Shaping a minibinder for a PIN domain protein

Our target is a PIN domain-containing protein from Candidatus Shapirobacteria, possibly just one domain of it: MPENKIILLDTMIVGGLFALNKKGNKIEENKTEWKRAVIKIVNIFENKRLLAPPSVCFELMCWDKNWHKFVTEKSRSVFNYSSEPISNETLQIASKFAYTCGESFGETNEIKYKLKSMDPITAAYAINHKYYILTENEKYFPESFFKIVSIEKLILFGKDGKKYRRFLYLLESN

We start from this 65-residue minibinder: MTEEEKEDLALFETLSNRKLVVFKEIVETRVFYLENYGDGDDDDKQSLKDFKSMIRIIENILKER

Predicted structure:
Amino acid sequence: MPENKIILLDTMIVGGLFALNKKGNKIEENKTEWKRAVIKIVNIFENKRLLAPPSVCFELMCWDKNWHKFVTEKSRSVFNYSSEPISNETLQIASKFAYTCGESFGETNEIKYKLKSMDPITAAYAINHKYYILTENEKYFPESFFKIVSIEKLILFGKDGKKYRRFLYLLESN
Amino acid sequence: MTEEEKEDLALFETLSNRKLVVFKEIVETRVFYLENYGDGDDDDKQSLKDFKSMIRIIENILKER
């Protein structure tokens, strides 16, 4: 029976939790804003696990050899839930998601690339198991498949001293 | 106690035990990453001190509850 209180983290949310970019380089951050972001995530998830699904684990492992080792060796509770294989059913849902969204969104090269990435697999995993998704990029999870159930605003400060606003979207499959 | 540590204590005291455990696990993961895969520069060393202080504060709160 699927757990309805599992929340899938997309790759950028995992990066933000550990303040690392895609190459494993440290992201400059304001520690006060990081603490606020973690508090908001903890408050969204009343009980169960935050999960990096197999698709997200794969993307993280591709960033560099340190991320590869970290994810491979990591057996901590936050990421200790990627043991379910990606089934043929999940791949079929992912492909339908990808071509349906491609037909709907207009075809920038960025959107076409993302629709052939791991994002459709993450979406399919959520649809198949009735999991939530936490993401900053809700546009890649359109309303035909997902609804926004909450939005959390984060304020981050870059090295340039500029304020950057980020939004965390909690999504539920239709 | 530093001003940052006082702020952390006040913040963490508002959280339930469940939330404190999750927060601690996230901080412990960052400590593990920095110790094993970090650059070991002064920024990393300061970050490790700060994160380990947060862990100690959370552990003390949990112990007293």
């Amino acid at each position: 029976m699927p757990e309805n209180k599992i929340i899938l983290l997309d790759t950028m949310i995992v990066g933000g939790l550990f303040a690392l970019n895609k190459k494993g380089n440290k992201i400059e951050e304001n520690k006060t804003e990081w603490k606020r972001a973690v508090i908001k995530i903890v408050n969204i998830f009343e009980n169960k696990r935050l999960l990096a699904p197999p698709s997200v684990c794969f993307e993280l492992m591709c960033w560099d050899k340190n991320w590869h080792k970290f994810v491979t060796e990591k057996s901590r509770s936050v990421f200790n839930y990627s043991s379910e294989p990606i089934s043929n059913e999940t791949l079929q849902i992912a492909s339908k998601f990808a071509y349906t969204c491609g037909e709907s969104f207009g075809e920038t090269n960025e959107i076409k690339y993302k629709l052939k990435s791991m994002d459709p697999i993450t979406a399919a995993y959520a649809i198949n198991h009735k999991y939530y998704i936490l993401t900053e990029n809700e546009k890649y999870f359109p309303e035909s498949f997902f609804k926004i159930v909450s939005i959390e605003k984060l304020i981050l400060f870059g090295k340039d001293g500029k304020k950057y606003r980020r939004f965390l979207y909690l999504l539920e499959s239709n | 106690m530093t001003e940052e540590e006082k702020e952390d204590l006040a913040l963490f005291e508002t959280l339930s035990n469940r939330k404190l455990v999750v927060f601690k696990e996230i901080v412990e993961t960052r400590v593990f990453y920095l110790e094993n895969y970090g650059d070991g520069d002064d920024d990393d060393k300061q970050s490790l001190k700060d994160f380990k202080s947060m862990i100690r504060i959370i552990e003390n709160i949990l112990k007293e509850r």

The site centres on the target helix bearing W34, K35, V38, I39 and V42, with further hydrophobic surface at F18 and F70 and charges such as K26 and K31 around the rim. The binder has three helices. The second lays F23, I26 and R30 against target W34 and reaches target F70 with F32, F33's predecessor Y33, and Y37, while the first and third bring acidic residues toward the lysines.

All structures and binding outcomes here are computed, not measured. Each candidate is compared with the working design, the best one so far.

We begin with R18E+E28I, which is more likely to bind, by the model. Binder position 18 only grazes target E46 in either form, and position 28 gives up its salt bridge with target R76. Binder D41 gains one with target K26, but the contacts do not clearly explain the improvement. Both mutations enter the working design.

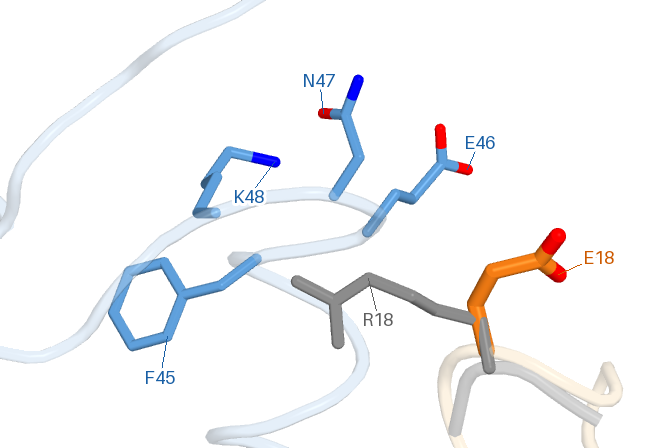
R18E beside target E46 and N47, with the old side chain gray, the new one orange and target residues blue. Dashes in these pictures mark polar contacts in a single prediction; the description keeps to bonds found in a majority of the models.

K19H+F23K+Y37H+F51H is far less likely to bind, and the model finds no reliable placement for it. Binder K19 had hydrogen-bonded to target N43, Y37 had lain on target F70, and both phenylalanines had touched target W34. Putting a charged lysine into the hydrophobic centre is a plausible cause, though the four changes cannot be separated.

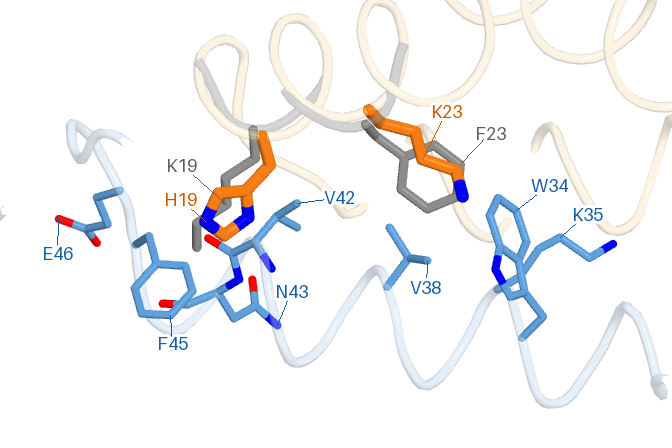
F23K and K19H near target W34, V38 and N43, with the variant laid onto the earlier pose.

With D8N+L11Q+I26V+S47F, predicted binding again becomes much less likely. Binder position 8 trades its salt bridge with target K35 for a hydrogen bond, and Q11 also bonds to that lysine. The shorter V26 keeps target W34 but exchanges L17 and V78 for F18 and V38, while F47 cannot make the serine's hydrogen bond to target K31. These substitutes may simply be poorer matches.

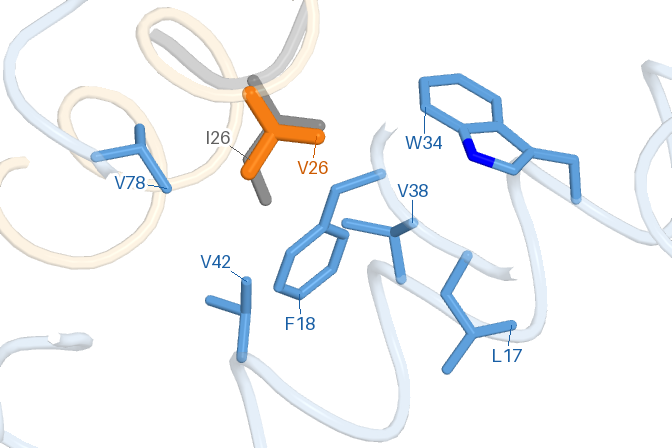
I26V among target L17, F18, W34, V38 and V78.

Y33R+D41E leaves the modelled likelihood of binding about the same. Binder R33 rests on target A19, where the tyrosine had touched L20 and F70, and E41 loses the salt bridge with target K26. The binder shifts, and new contacts, including its E4 pairing with target K31, may compensate. The working design stands.

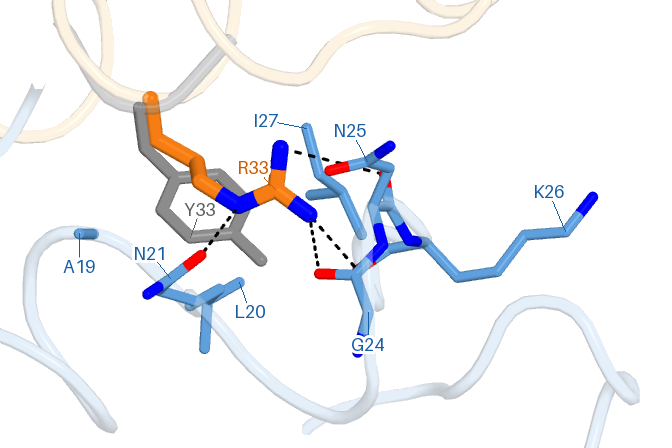
Y33R near target A19 and L20, with the old binder laid onto the new pose.

The model rates E25N+F32D far less likely to bind. Binder position 25 stays marginal, near target V78. Position 32 leaves target F70 for K74, so an aromatic pairing disappears and a charge arrives beside a hydrophobic patch, which could account for the drop.

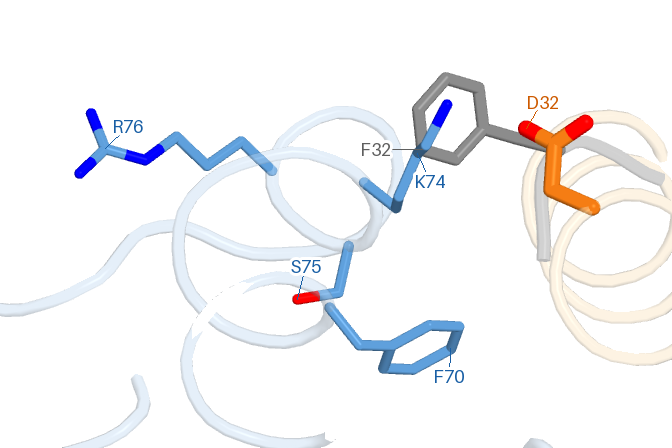
F32D near target F70 and K74.

Next comes L11N+K19E+V22I+D50Q, less likely to bind by the model. Binder N11 and I22 keep their respective target partners, I39 and V42. However, E19 loses the hydrogen bond to target N43 and brings an acid near target E46, while Q50 loses the salt bridge with target K31. Poorer charge matching is a reasonable suspect.

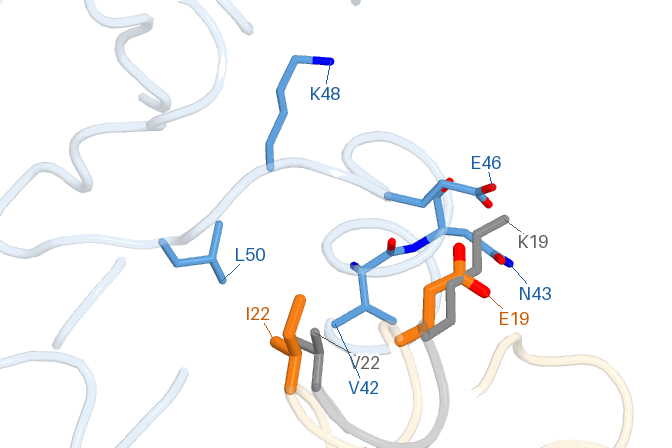
K19E and V22I near target V42, N43 and E46.

T29I+F32N is about as likely to bind as the working design, by the model, and is not kept. The pose shifts, and binder I29 settles against target V14, F18, A19 and F79, a hydrophobic group suited to isoleucine. Binder N32 still touches target F70, so a ring there seems dispensable in this combination. Binder F23 loses target W34 and K35, perhaps offsetting the gains.

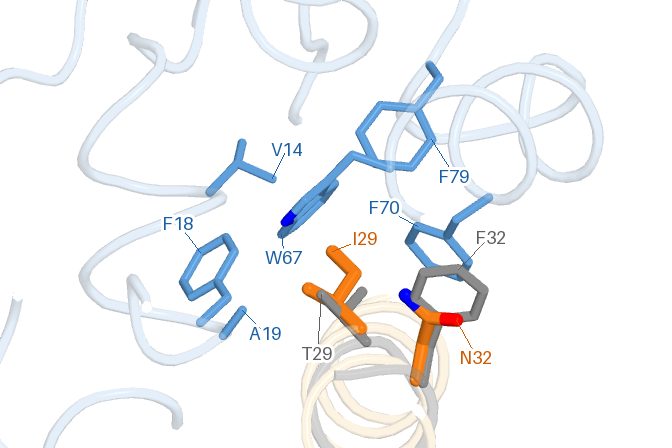
T29I and F32N near target F18, A19, F70 and F79, with the old binder laid onto the new pose.

Y37F+M54Q comes out of the model less likely to bind. The ring at binder position 37 still lies on target N66, K69 and F70, but its hydrogen bonds with N66 and E73 are gone. Binder Q54 scarcely reaches target K35, which the methionine had rested against. Either loss could matter.

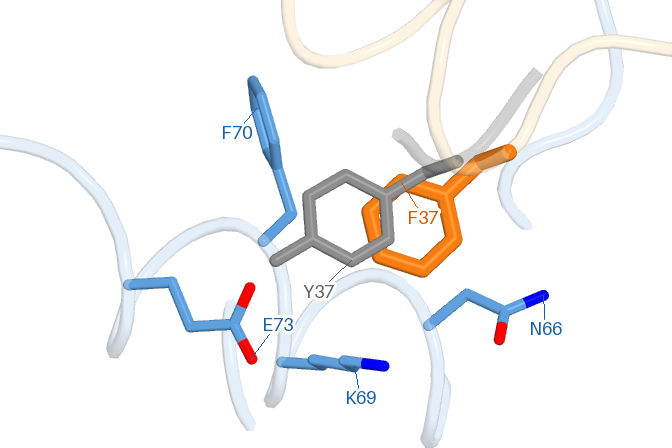
Y37F beside target N66, K69, F70 and E73.

For L11V+R30L+D41P+D50N, binding is predicted to be far less likely, and no dependable pose emerges. Binder L11 had covered target I39, R30 had lain along target F18 and W34 while pairing with E29, and the two aspartates had paired with target K26 and K31. Removing so much charge pairing at once may be too costly.

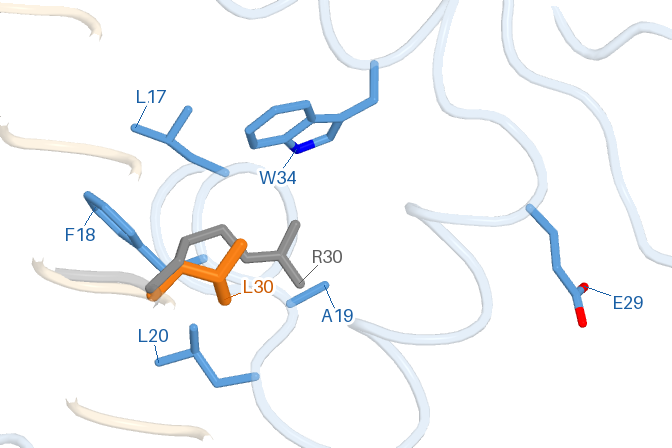
R30L near target F18, E29 and W34.

L15E+D43K is also much less likely to bind, by the model. Neither position had much contact, but binder E15 now puts a charge beside hydrophobic target I39, and K43 adds a positive charge where the aspartate had brushed target K26. Binder D41 loses its salt bridge to that lysine, which would fit local repulsion.

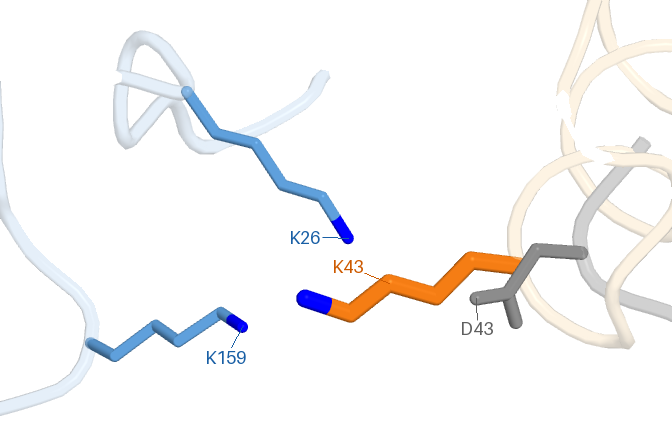
D43K near target K26 and K159.

The candidate E4D+F23Y+I26Q+M54W is far less likely to bind, and the model cannot place it with confidence. Binder E4 and M54 had both met target K35, while F23 and I26 had flanked target W34. A polar glutamine may sit badly among target L17, W34 and V78, but no single mutation can be blamed.

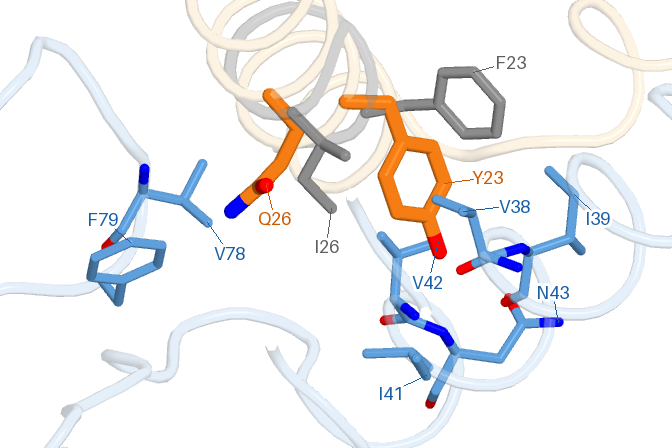
F23Y and I26Q near target V38, I39 and V78, with the variant laid onto the earlier pose.

L11F+Y33M makes binding much less likely in the model. The bulkier binder F11 still touches target I39, but binder F23 no longer does, possibly through crowding. Binder M33 leaves target F70 for A19 and W67 while keeping L20, and binder R30 loses its salt bridge with target E29.

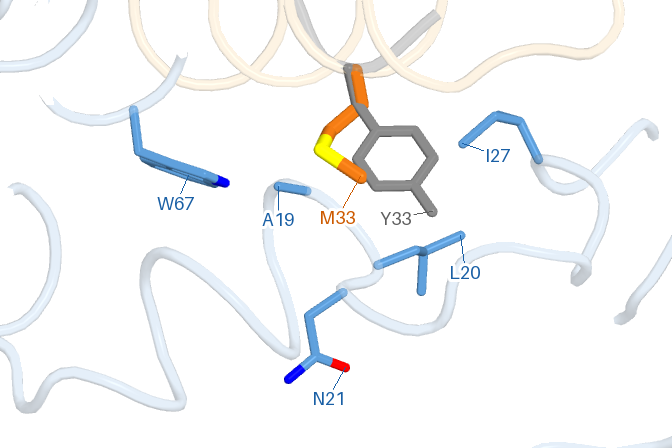
Y33M near target A19, L20 and W67, with the old binder laid onto the new pose.

Now take E18R+K19P+Y33F+D44E, which the model finds more likely to bind. The restored binder R18 hydrogen-bonds to the backbone of target E46. P19 gives up the bond to target N43 but stays against V42 and E46, and proline often suits the start of a helix. Nearby, binder F12, L15 and S16 engage target I39, N43 and E46, respectively. Binder F33 adds target W67 to L20 and F70, while E44 touches target K26 without the former salt bridge. The credit is shared, and all four mutations go forward.

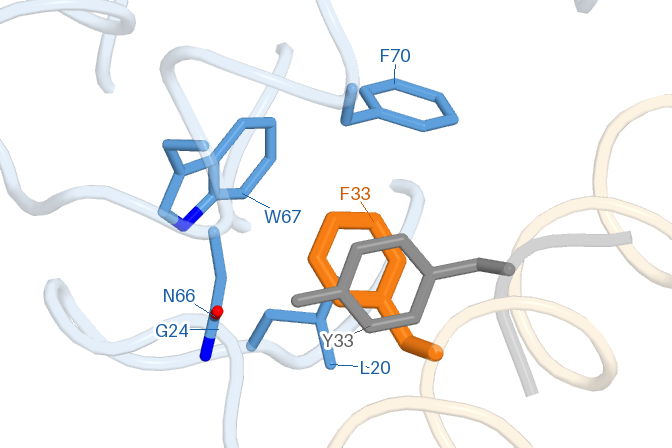
Y33F among target L20, W67 and F70.

F23Y+D41E is more likely to bind than this new working design, by the model, and replaces it. Binder Y23 keeps the phenylalanine's contacts with target W34, V38 and I39, while position 41 loses its faint touch on target K26. Binder T29 and R30 move from target F18 toward A19. The contacts offer no clear reason for the gain. Both mutations appeared earlier in candidates we did not keep, so context evidently matters.

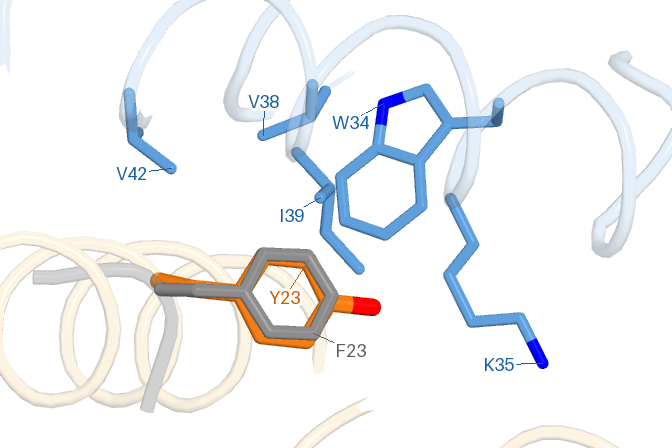
F23Y against target W34, V38 and I39.

With L11A+Y37F, the model says binding is less likely. Binder A11 hardly reaches target I39 and leaves K35. Binder Y37 had by now been lying on target N21, G24 and N66 and hydrogen-bonding to D64, whereas F37 keeps only N66. Removing this hydroxyl has twice accompanied a decline, although never on its own.

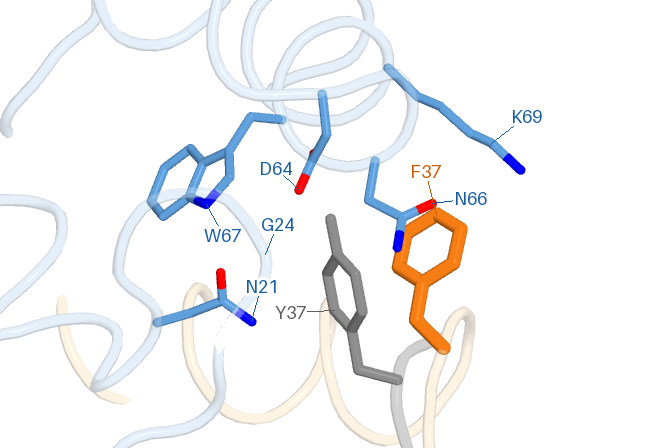
Y37F near target N21, G24, D64 and N66.

P19G+N36M is likewise predicted to be less likely to bind. Binder M36 makes fuller contact with target N66, but G19 has no side chain to lay on target V42 and E46. Binder F12 and Y23 also lose target I39 and W34, respectively. Glycine's flexibility may loosen the start of the second helix.

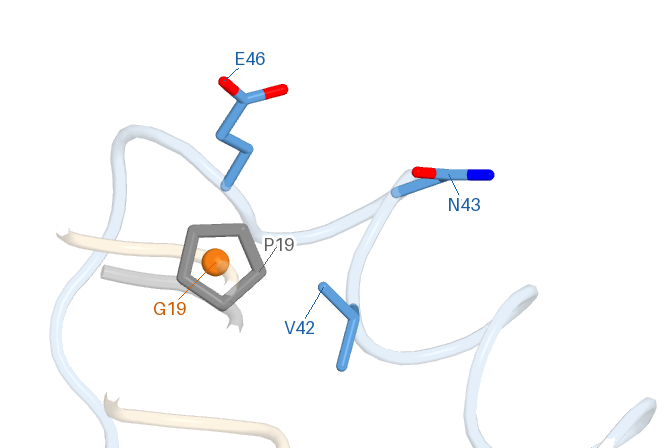
P19G beside target V42, N43 and E46.

For L11F+L15D, the modelled chance of binding falls sharply. Binder F11 keeps target I39 and reaches R36 and N43, but D15 abandons the leucine's contacts with I39 and N43, and neighbouring binder S16 loses its hydrogen bond to target E46. An acid seems ill suited here, though L11F has also been part of an earlier large drop.

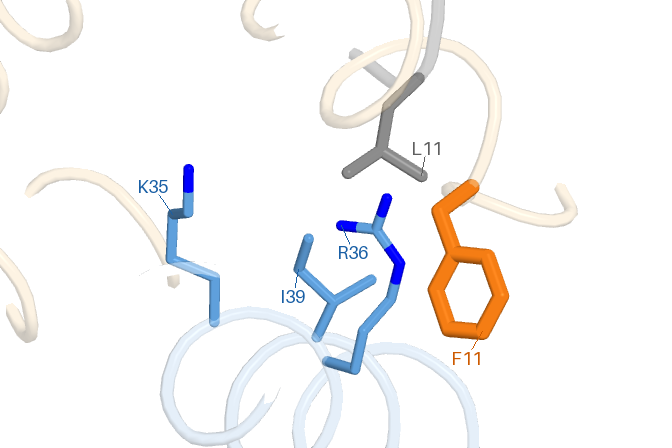
L11F near target K35, R36 and I39.

L15A+Y23H is far less likely to bind, by the model, which gives it no trustworthy pose. Binder L15 had covered target I39 and N43, and Y23 had covered W34, V38 and I39. Both replacements are smaller and histidine is more polar, so this hydrophobic face probably loses too much cover.

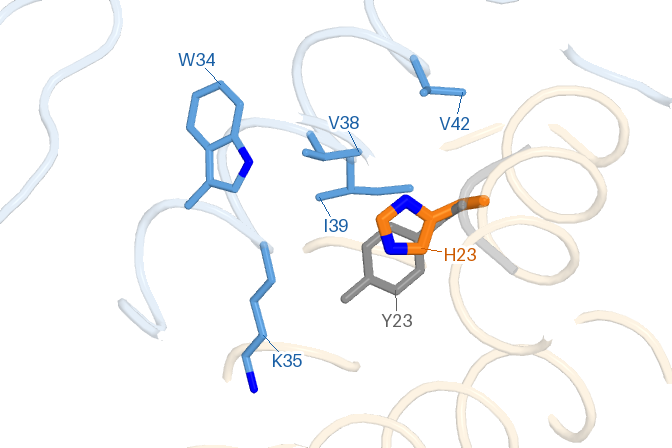
Y23H beside target W34, V38 and I39.

The model also judges I26T+R30A+D39M+E44A far less likely to bind, again without a convincing placement. Binder I26 had sat among target F18, W34, V38 and V78, and R30 along A19, L20 and W34. Binder D39 and E44 had both formed salt bridges with target K26. The mutations probably weaken the centre and the rim together.

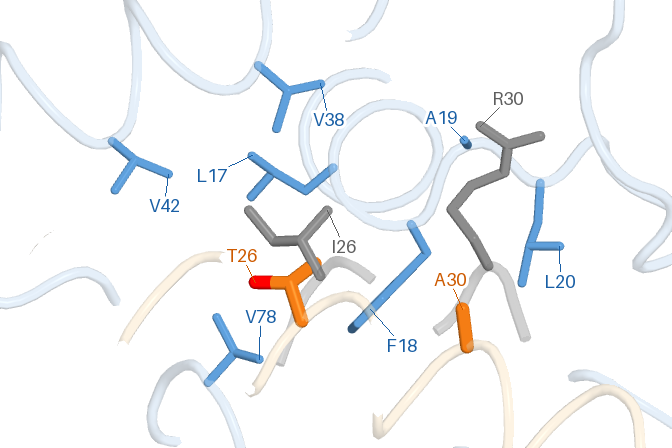
I26T and R30A near target F18, A19, L20, V38 and V78.

The best design overall therefore carries K19P+F23Y+E28I+Y33F+D41E+D44E, with position 18 back at arginine. By the model it is far more likely to bind than the starting design, and its interface is predicted with confidence.

Its sequence is: MTEEEKEDLALFETLSNRPLVVYKEIVITRVFFLENYGDGEDDEKQSLKDFKSMIRIIENILKER

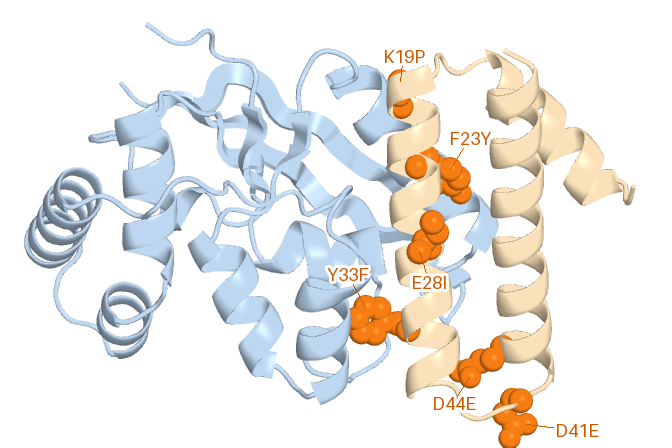
The final complex, with the target pale blue, the binder pale orange and side chains that differ from the start as orange spheres.

What does this target want? Since mutations always came in groups, we are reading patterns. The predictions favor a large aromatic residue at binder position 23, isoleucine at 26 and arginine at 30, together surrounding target W34. They favor leucines at binder 11 and 15 over target I39, and proline at 19 against target V42. At the other end, they favor phenylalanine at binder 33 against target W67 and F70, and tyrosine at 37, whose hydroxyl can reach an acidic target residue.

Around the rim, the predictions favor acids at binder 4, 8, 39, 44 and 50, facing target K26, K31 and K35. They disfavor charges at binder 15 and 23, smaller or more polar residues at 26, a bulky ring at 11, and positive charge near target K26.